Substitutions in a minibinder against a Eubacteriales HTH LytTR-type domain-containing protein

The surface this binder covers has two neighbouring parts. One combines a short helix, a loop and a strand, with hydrophobic side chains and exposed backbone groups. The other is mostly helical and rich in arginine and glutamate. Both belong to an HTH LytTR-type domain-containing protein from Eubacteriales, and the sequence here may be just one domain of it.

Target sequence: MHILVFLPDPEERAALCETLRTWMALSCVSMDIVAVEQAVPPQGPAILFWDLDSAPPPSFPQDGSSALFLCSRDPQRAIDSYSFHPDGFFTRPVAMDKLWNAMLRCARLWFTDLLRLEILSERLKVGIPFQNLMWLEGTRRGCLIHTSHQSIAAREPLYQLEQRLPELIFTRCQRSFVVNLTYVQELSGGSLFLSDGTQLSLGRGNKSSVAEAYRRYRQLRYGS

Starting 90-residue minibinder: GEERELYNKIFFYGATLMDIDDPDEAEEAIERVIERLKDDISDELERDLRRAFMKGLRYIRRGATQADTKEYFREFERIGDKFWRENVEQ

The predicted pose of the binder on its target:
């Protein structure tokens, strides 16, 4: 998988590539960026960043192997563009916060090991794929991150890590717990039952919001 | 099916709105989005979407914060959940 940037303006293209490199560094992602001046279709699975002002995006399989992000100076063009089934849209010029929010809202990226949570653990930078984050537990000195393999101590507090997690998939289920909904087998009797047999009790006042988040996740993931 | 596609379209439009920096452009976009959707949605859903979009516009006018953006998307998700209950789960 690679990033394909089609944006004929050379200065904007260079700026978008630099913003993407920053995003990759913060997300612990390593992909080649192919930046082009002419509208050429991708060769294989890609994350496309496509200047809609210059050309329509290419057709590609709707099998989830690629993501399409459209950009334009005219946000009204985004309204006209849904027939391309884009995963996101930016106004030009692209900014880091716009890119970050759009990538976090692209649910299709979370089912791969493409995106990672970067943490400090024992003075080392550790990148944990979002799909491996089972649940996070706030502690006095930071967080304990429960993965599919092991628990990892992170220096960052829970609220700080939560802000970097996709809110469509991760939800606060208790004062000190954030859960990955992809690991929830059942919500019953005020508890979440995870695929590894872990049981998490819901906090006071979290029941309604967690049930709502779980229903939305299931509709997003398994709806027709 | 058609309900999934309509939900995805509504969500895409809602996200696009919060990317617009100019409040006058955002307001124009709201009217265009509603015009494109109105034949496919109920009067109640249209009313709910207008309320949510106008809330988003107020955030844009004052310089939306990350908290404002999160609250906007939460409101939008509540509308979507109501849509699912009324059009799929019934």
């Amino acid at each position: 998988m690679h990033i394909l940037v089609f944006l004929p303006d050379p200065e904007e293209r260079a700026a978008l590539c630099e913003t993407l490199r920053t995003w990759m560094a913060l997300s612990c992602v390593s992909m080649d960026i192919v930046a082009v001046e002419q509208a050429v279709p991708p060769q294989g699975p890609a994350i496309l960043f496509w200047d809609l002002d210059s050309a329509p995006p290419p057709s590609f399989p709707q099998d989830g192997s690629s993501a399409l992000f459209l950009c334009s100076r005219d946000p009204q063009r985004a309204i006209d563009s849904y027939s391309f089934h884009p995963d996101g849209f930016f106004t030009r010029p692209v900014a880091m916060d716009k890119l970050w929010n759009a990538m976090l809202r692209c649910a299709r990226l979370w089912f791969t090991d493409l995106l990672r949570l970067e943490i400090l653990s024992e003075r080392l930078k550790v990148g944990i794929p979002f799909q491996n984050l089972m649940w996070l537990e706030g502690t006095r000195r930071g967080c304990l991150i429960h993965t599919s393999h092991q628990s990892i101590a992170a220096r960052e507090p829970l609220y700080q890590l939560e802000q970097r997690l996709p809110e469509l998939i991760f939800t606060r289920c208790q004062r000190s717990f954030v859960v990955n909904l992809t690991y929830v087998q059942e919500l019953s009797g005020g508890s979440l039952f995870l695929s590894d047999g872990t049981q998490l009790s819901l906090g006071r006042g979290n029941k309604s919001s967690v049930a709502e988040a779980y229903r939305r996740y299931r509709q997003l993931r398994y709806g027709s | 099916g058609e309900e999934r596609e309509l939900y995805n379209k509504i969500f895409f439009y809602g996200a696009t709105l919060m990317d617009i920096d100019d409040p006058d452009e955002a307001e124009e976009a709201i009217e265009r989005v509603i015009e494109r959707l109105k034949d496919d949605i109920s009067d109640e859903l249209e009313r709910d979407l207008r309320r949510a979009f106008m809330k988003g516009l107020r955030y844009i006018r004052r310089g939306a914060t990350q908290a404002d953006t999160k609250e906007y998307f939460r409101e939008f998700e509540r509308i979507g959940d109501k849509f699912w209950r009324e059009n799929v789960e019934q």

All structures and binding effects below are inferred by computation, and none is measured. Each mutant is made from, and compared with, the working design, meaning the best one so far.

1. R36D, binder against the target: no predicted change from the working design. Arg36, on binder helix 2, lies against target Ile79 and forms a salt bridge with target Asp80. The shorter aspartate keeps no steady contact, so that bridge appears dispensable. The working design retains Arg36.

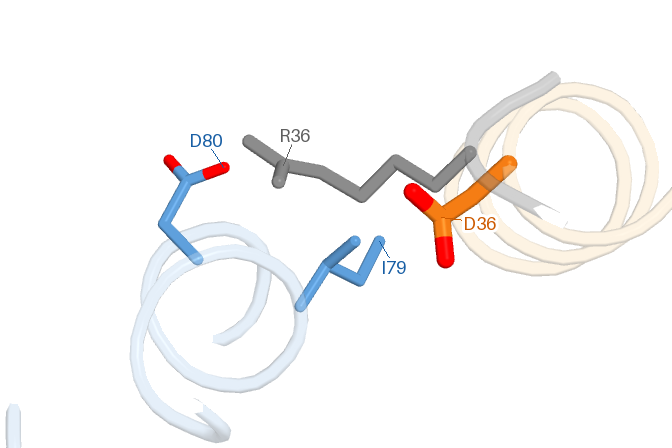
R36D beside target Ile79 and Asp80, with the old side chain gray, the new one orange and target residues blue. The close-ups each come from a single predicted structure, whose polar contacts are dashed; the discussion ignores those that don't recur across predictions.

2. Introduced into the binder, E77R gives a predicted affinity that is conserved. Glu77, on binder helix 4, pairs with target Arg216. Reversing the charge removes that bridge, and the binder shifts, leaving the arginine grazing target Arg105 and the target's C-terminal end. The shift may accommodate a charge that would otherwise be repelled. Glu77 stays.

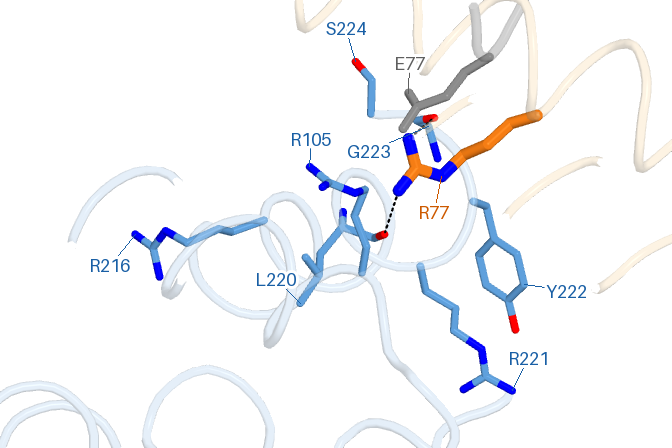
E77R with target Arg105, Arg216 and Leu220 through Ser224.

3. The thing to know about E25N+E89D is that it leaves the modelled interaction with the target about the same. On binder helix 2, Asn25 touches target Pro75 and makes a backbone hydrogen bond to target Gln76, both of which Glu25 only brushes. In the binder's tail, Asp89 loses the glutamate's contact with target Arg215. The effects may cancel or both be small, and neither substitution is kept.

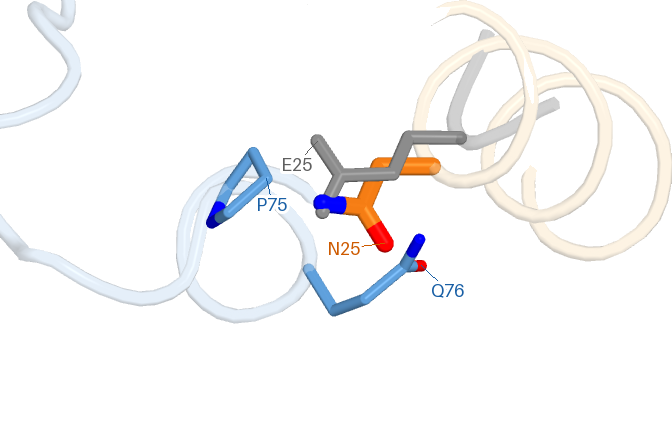
E25N beside target Pro75 and Gln76.

4. D81F is a predicted regression from the working design. Asp81, on binder helix 4, bridges to target Arg216 while sitting near the like charge of target Glu212. Phenylalanine removes both interactions and rests against target Glu212 and Arg215. Such a charged patch is probably a poor home for a hydrophobic ring, and Asp81 stays.

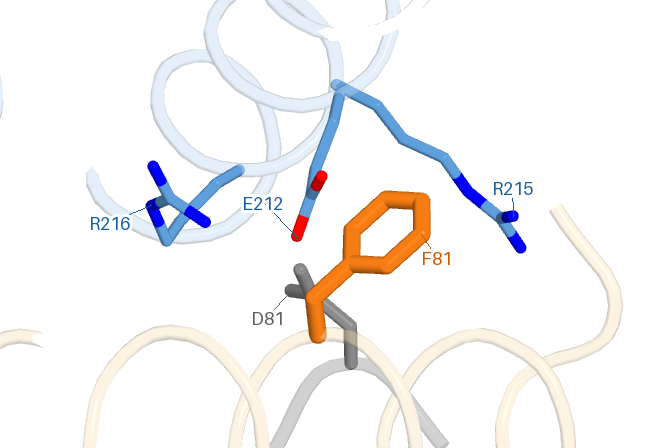
D81F among target Glu212, Arg215 and Arg216.

5. With E25D, computed affinity is conserved. Binder residue 25 goes from skimming target Pro75 and Gln76 to making a backbone hydrogen bond with Gln76. Asparagine makes the same bond in mutant 3, also without benefit, which suggests that it adds little. Glu25 stays.

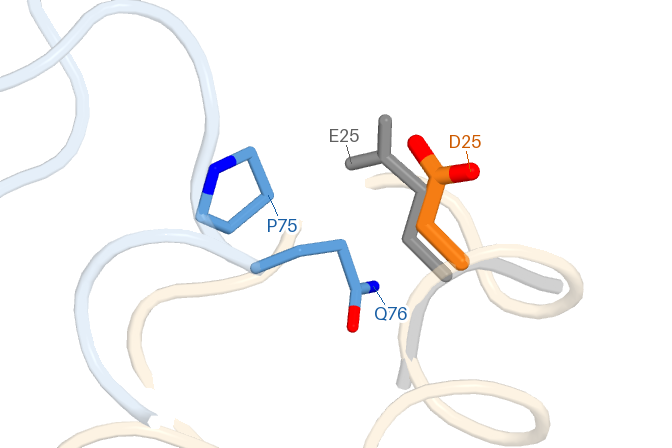
E25D beside target Pro75 and Gln76.

6. Y13H is predicted to weaken the interaction with the target. Tyr13, on binder helix 1, both packs against target Ile79 and hydrogen-bonds to its backbone. The histidine mutant cannot be placed reliably, so its contacts are unknown. A plausible reading is that the smaller ring cannot supply both the packing and the reach of the tyrosine hydroxyl. Tyr13 stays.

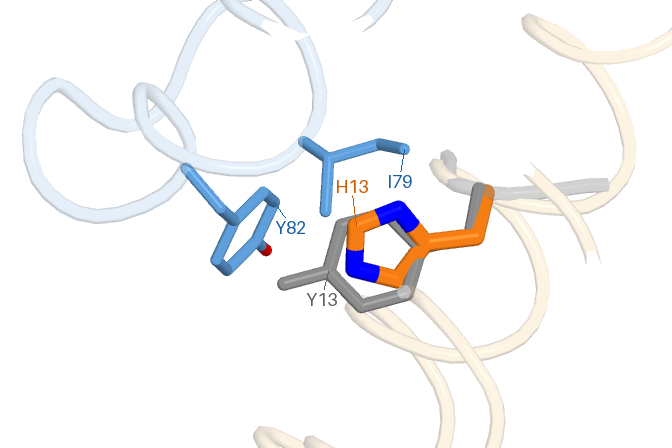
Y13H laid onto the earlier design's pose, with target Ile79 and Tyr82.

7. R78L, binder against the target: no computed change from the working design. Arg78, on binder helix 4, only just reaches target Glu212, and leucine makes no lasting contact. There seems to be little to lose at this peripheral position. The substitution is not kept.

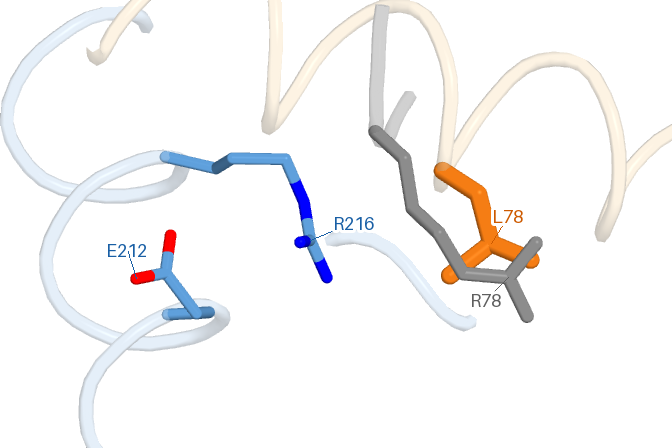
R78L near target Glu212 and Arg216.

8. Introduced together, D19N+E77L give a predicted affinity that is improved. On binder helix 1, Asp19 hydrogen-bonds to target Thr91. Asn19 keeps a backbone bond there and adds one to the backbone of target Phe89, plausibly because an amide can donate a hydrogen bond where a carboxylate cannot. Binder Leu77 trades the salt bridge with target Arg216 for packing against that residue and target Leu168. Neither substitution is tested alone, so the credit cannot be divided. Both enter the working design.

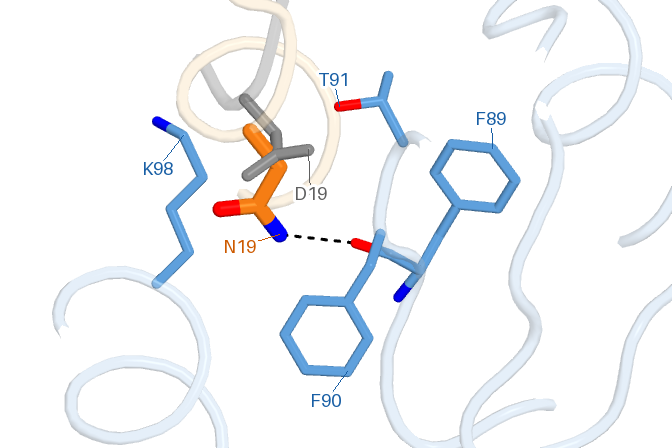
D19N with target Phe89, Phe90, Thr91 and Lys98.

9. The thing to know about L77D is that it strengthens the predicted interaction. Binder Asp77 gives up target Leu168, still touches target Arg216 and forms a salt bridge with target Arg105. Binder Phe11 also settles against Arg105, and binder Arg74 pairs with target Glu167. The original glutamate pairs with Arg216 instead, so side-chain length may help select the partner. Asp77 is carried forward.

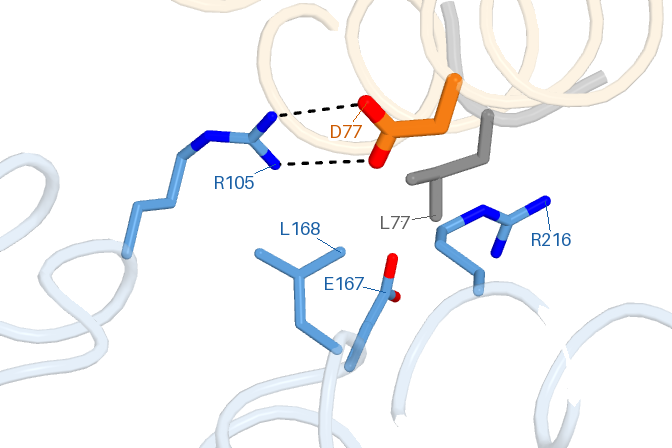
L77D with target Arg105, Glu167, Leu168 and Arg216.

10. K9T+F73N is a large predicted regression from the working design. Lys9, on binder helix 1, lies against target Tyr82, and Phe73, on binder helix 4, against target Arg105. With both replaced by short polar residues, no dependable binding pose emerges. Lost packing on both parts of the surface is a likely cause, though either substitution could dominate. Both are dropped.

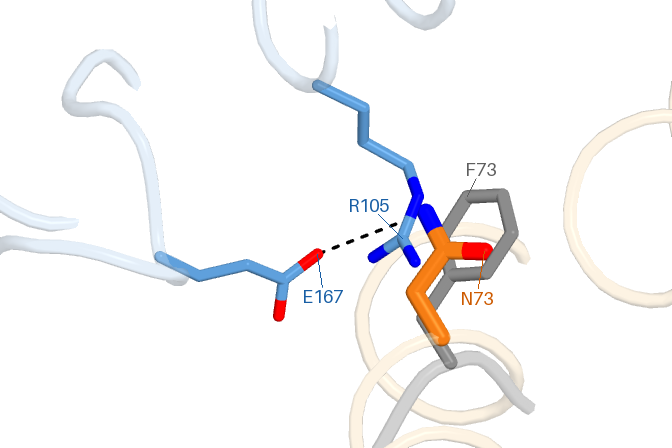
F73N near target Arg105 and Glu167.

11. With D77N, expected affinity is compromised. Asparagine is about the same size and still touches target Arg216, but the salt bridge to target Arg105 disappears. Binder Phe11 also leaves Arg105, and binder Arg74 loses its bridge to target Glu167. This close comparison points to the charge as the useful feature of Asp77, which stays.

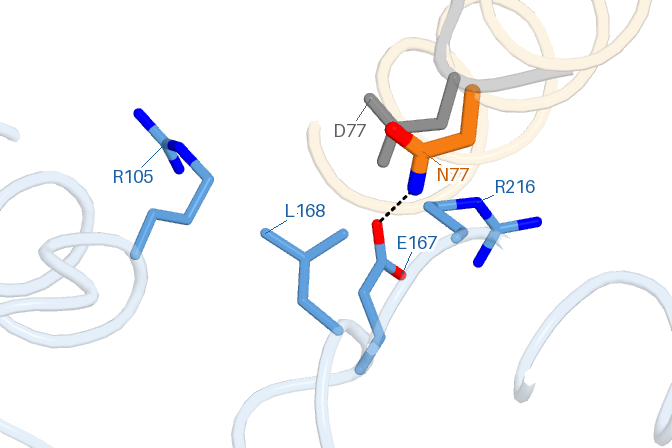
D77N with target Arg105, Glu167, Leu168 and Arg216.

12. F11N is predicted to leave the interaction with the target much as it is. Phe11, on binder helix 1, contacts target Arg105, Leu168 and Leu220, whereas asparagine holds none of them. The bridge from binder Arg74 to target Glu167 goes too. The contacts do not explain why these losses cost so little. Phe11 stays.

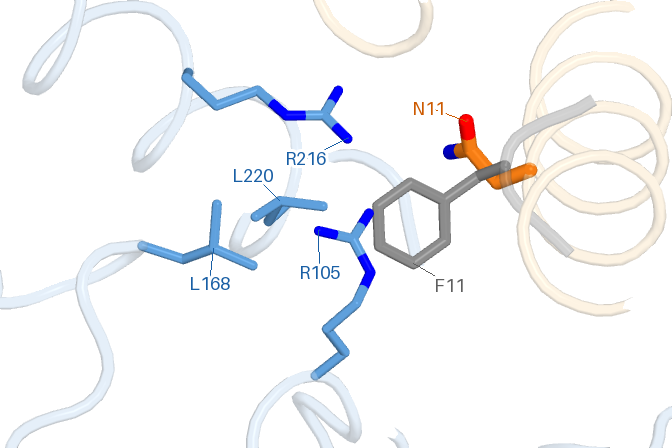
F11N with target Arg105, Leu168, Arg216 and Leu220.

13. K9W, binder against the target: a modelled regression from the working design. Tryptophan lies against target Tyr82 as lysine does, but nearby binder Glu5 loses its hydrogen bond to target His85. The rigid indole gains no new partner and may disturb a fit that the flexible lysine allows. Lys9 stays.

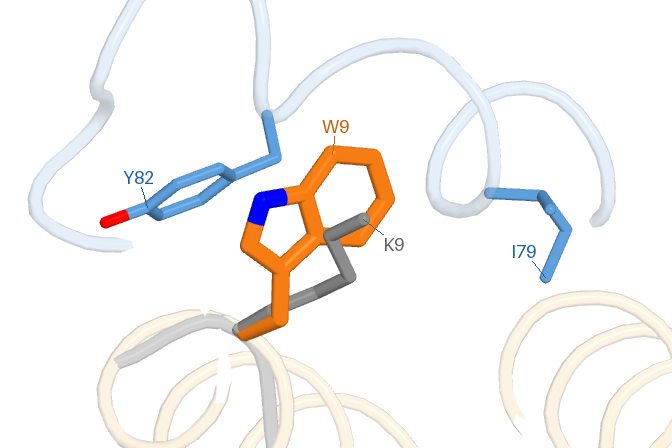
K9W beside target Ile79 and Tyr82.

14. Introduced into the binder, T69K+W84T gives a predicted affinity that is severely compromised. Both sit on binder helix 4. Residue 69 only grazes target Asn101 in either form, while Trp84 covers target Gln219 and Gly223, and threonine scarcely reaches Gln219. The bridges from binder Arg74 and Asp77 to target Glu167 and Arg105 also vanish. Losing the ring may loosen the helix's hold, but the added lysine could contribute. Neither is kept.

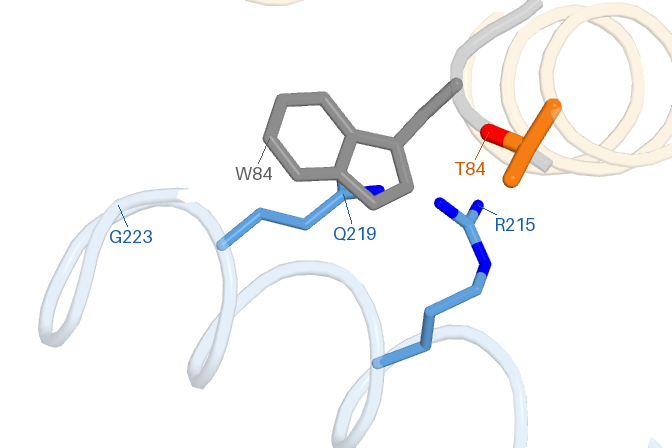
W84T with target Arg215, Gln219 and Gly223.

15. The thing to know about E89S is that it leaves computed binding essentially alone. In the working design, Glu89 in the binder's tail forms a salt bridge with target Arg215, and serine has no stable partner. An ion pair so near a chain end is probably too mobile to contribute much. Glu89 stays.

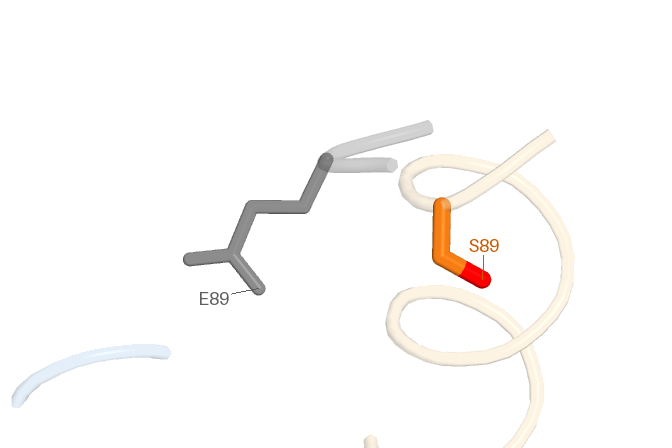
E89S with the old binder laid onto the new pose and no target residue close enough to draw.

16. A29F is a predicted improvement on the working design. Ala29, on binder helix 2, hardly reaches target Gln76 and Ile79. Phe29 packs against Ile79 and makes a backbone hydrogen bond to Gln76. The ring likely fills out the hydrophobic cover that binder Tyr13 and Val33 already give this isoleucine. Phe29 is carried forward.

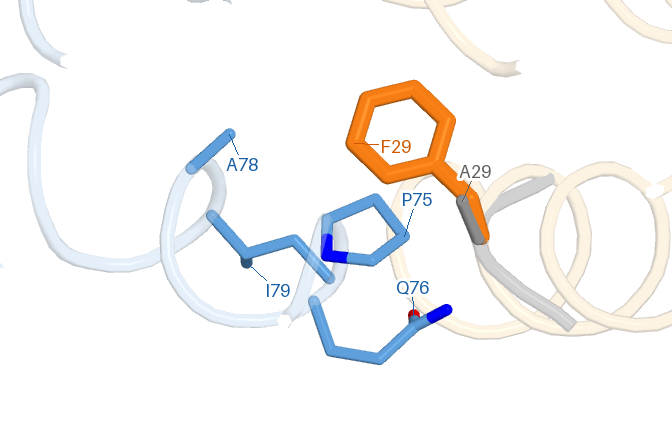
A29F with target Pro75, Gln76, Ala78 and Ile79.

17. With Y13Q+F29E, modelled affinity is severely compromised. Two binder rings that meet target Ile79 become polar side chains, one of them charged, and the mutant has no reliable pose. This fits a need for hydrophobic cover at Ile79, although the share of each substitution is unknown. Both are dropped.

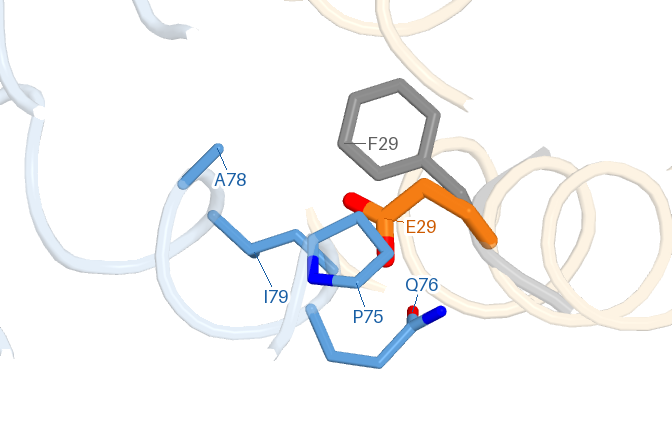
F29E laid onto the earlier design's pose, with target Pro75, Gln76, Ala78 and Ile79.

18. W84Y is expected to leave the strength of the interaction about the same. Binder Tyr84 keeps the tryptophan's contact with target Gln219 but not with target Gly223, while binder Arg78 and Asp81 gain bridges to target Glu212 and Arg215, respectively. A smaller ring seems adequate here, perhaps helped by those pairs. Trp84 stays.

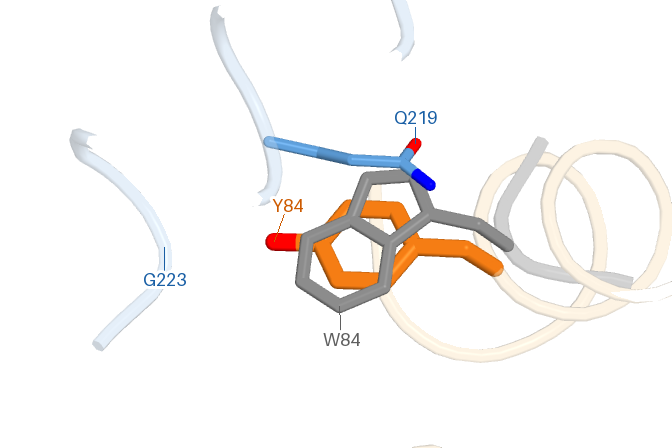
W84Y beside target Gln219 and Gly223.

The best design overall is mutant 16, which carries D19N+A29F+E77D relative to the start. It is predicted to bind far better than the starting design, with a confidently modelled interface.

Final sequence: GEERELYNKIFFYGATLMNIDDPDEAEEFIERVIERLKDDISDELERDLRRAFMKGLRYIRRGATQADTKEYFREFDRIGDKFWRENVEQ

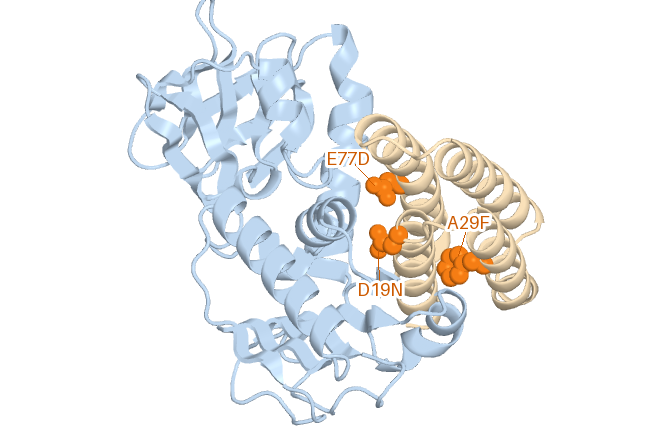
The final complex, with the target pale blue, the binder pale orange and the side chains of D19N+A29F+E77D as orange spheres.

On the hydrophobic part of this target, the predictions favor aromatic rings at binder positions 13 and 29 around target Ile79, with Tyr13 also bonding to its backbone. Binder Phe12 sits against target Tyr82 and Phe89, though it is never varied. Lysine is preferred to tryptophan at binder position 9, and binder Asn19 appears to suit the target strand, with the caveat that it is only introduced as half of a pair.

On the charged part, the predictions favor a short acid at binder position 77 facing target Arg105, and a ring, tryptophan or tyrosine, at binder position 84 against target Gln219. Binder positions 11, 25, 36, 78 and 89 tolerate the substitutions tried. The changes to avoid are polar replacements for the rings around target Ile79, neutralizing binder Asp77, phenylalanine at binder position 81 and, on the evidence of paired substitutions only, small polar residues at binder positions 9, 73 and 84.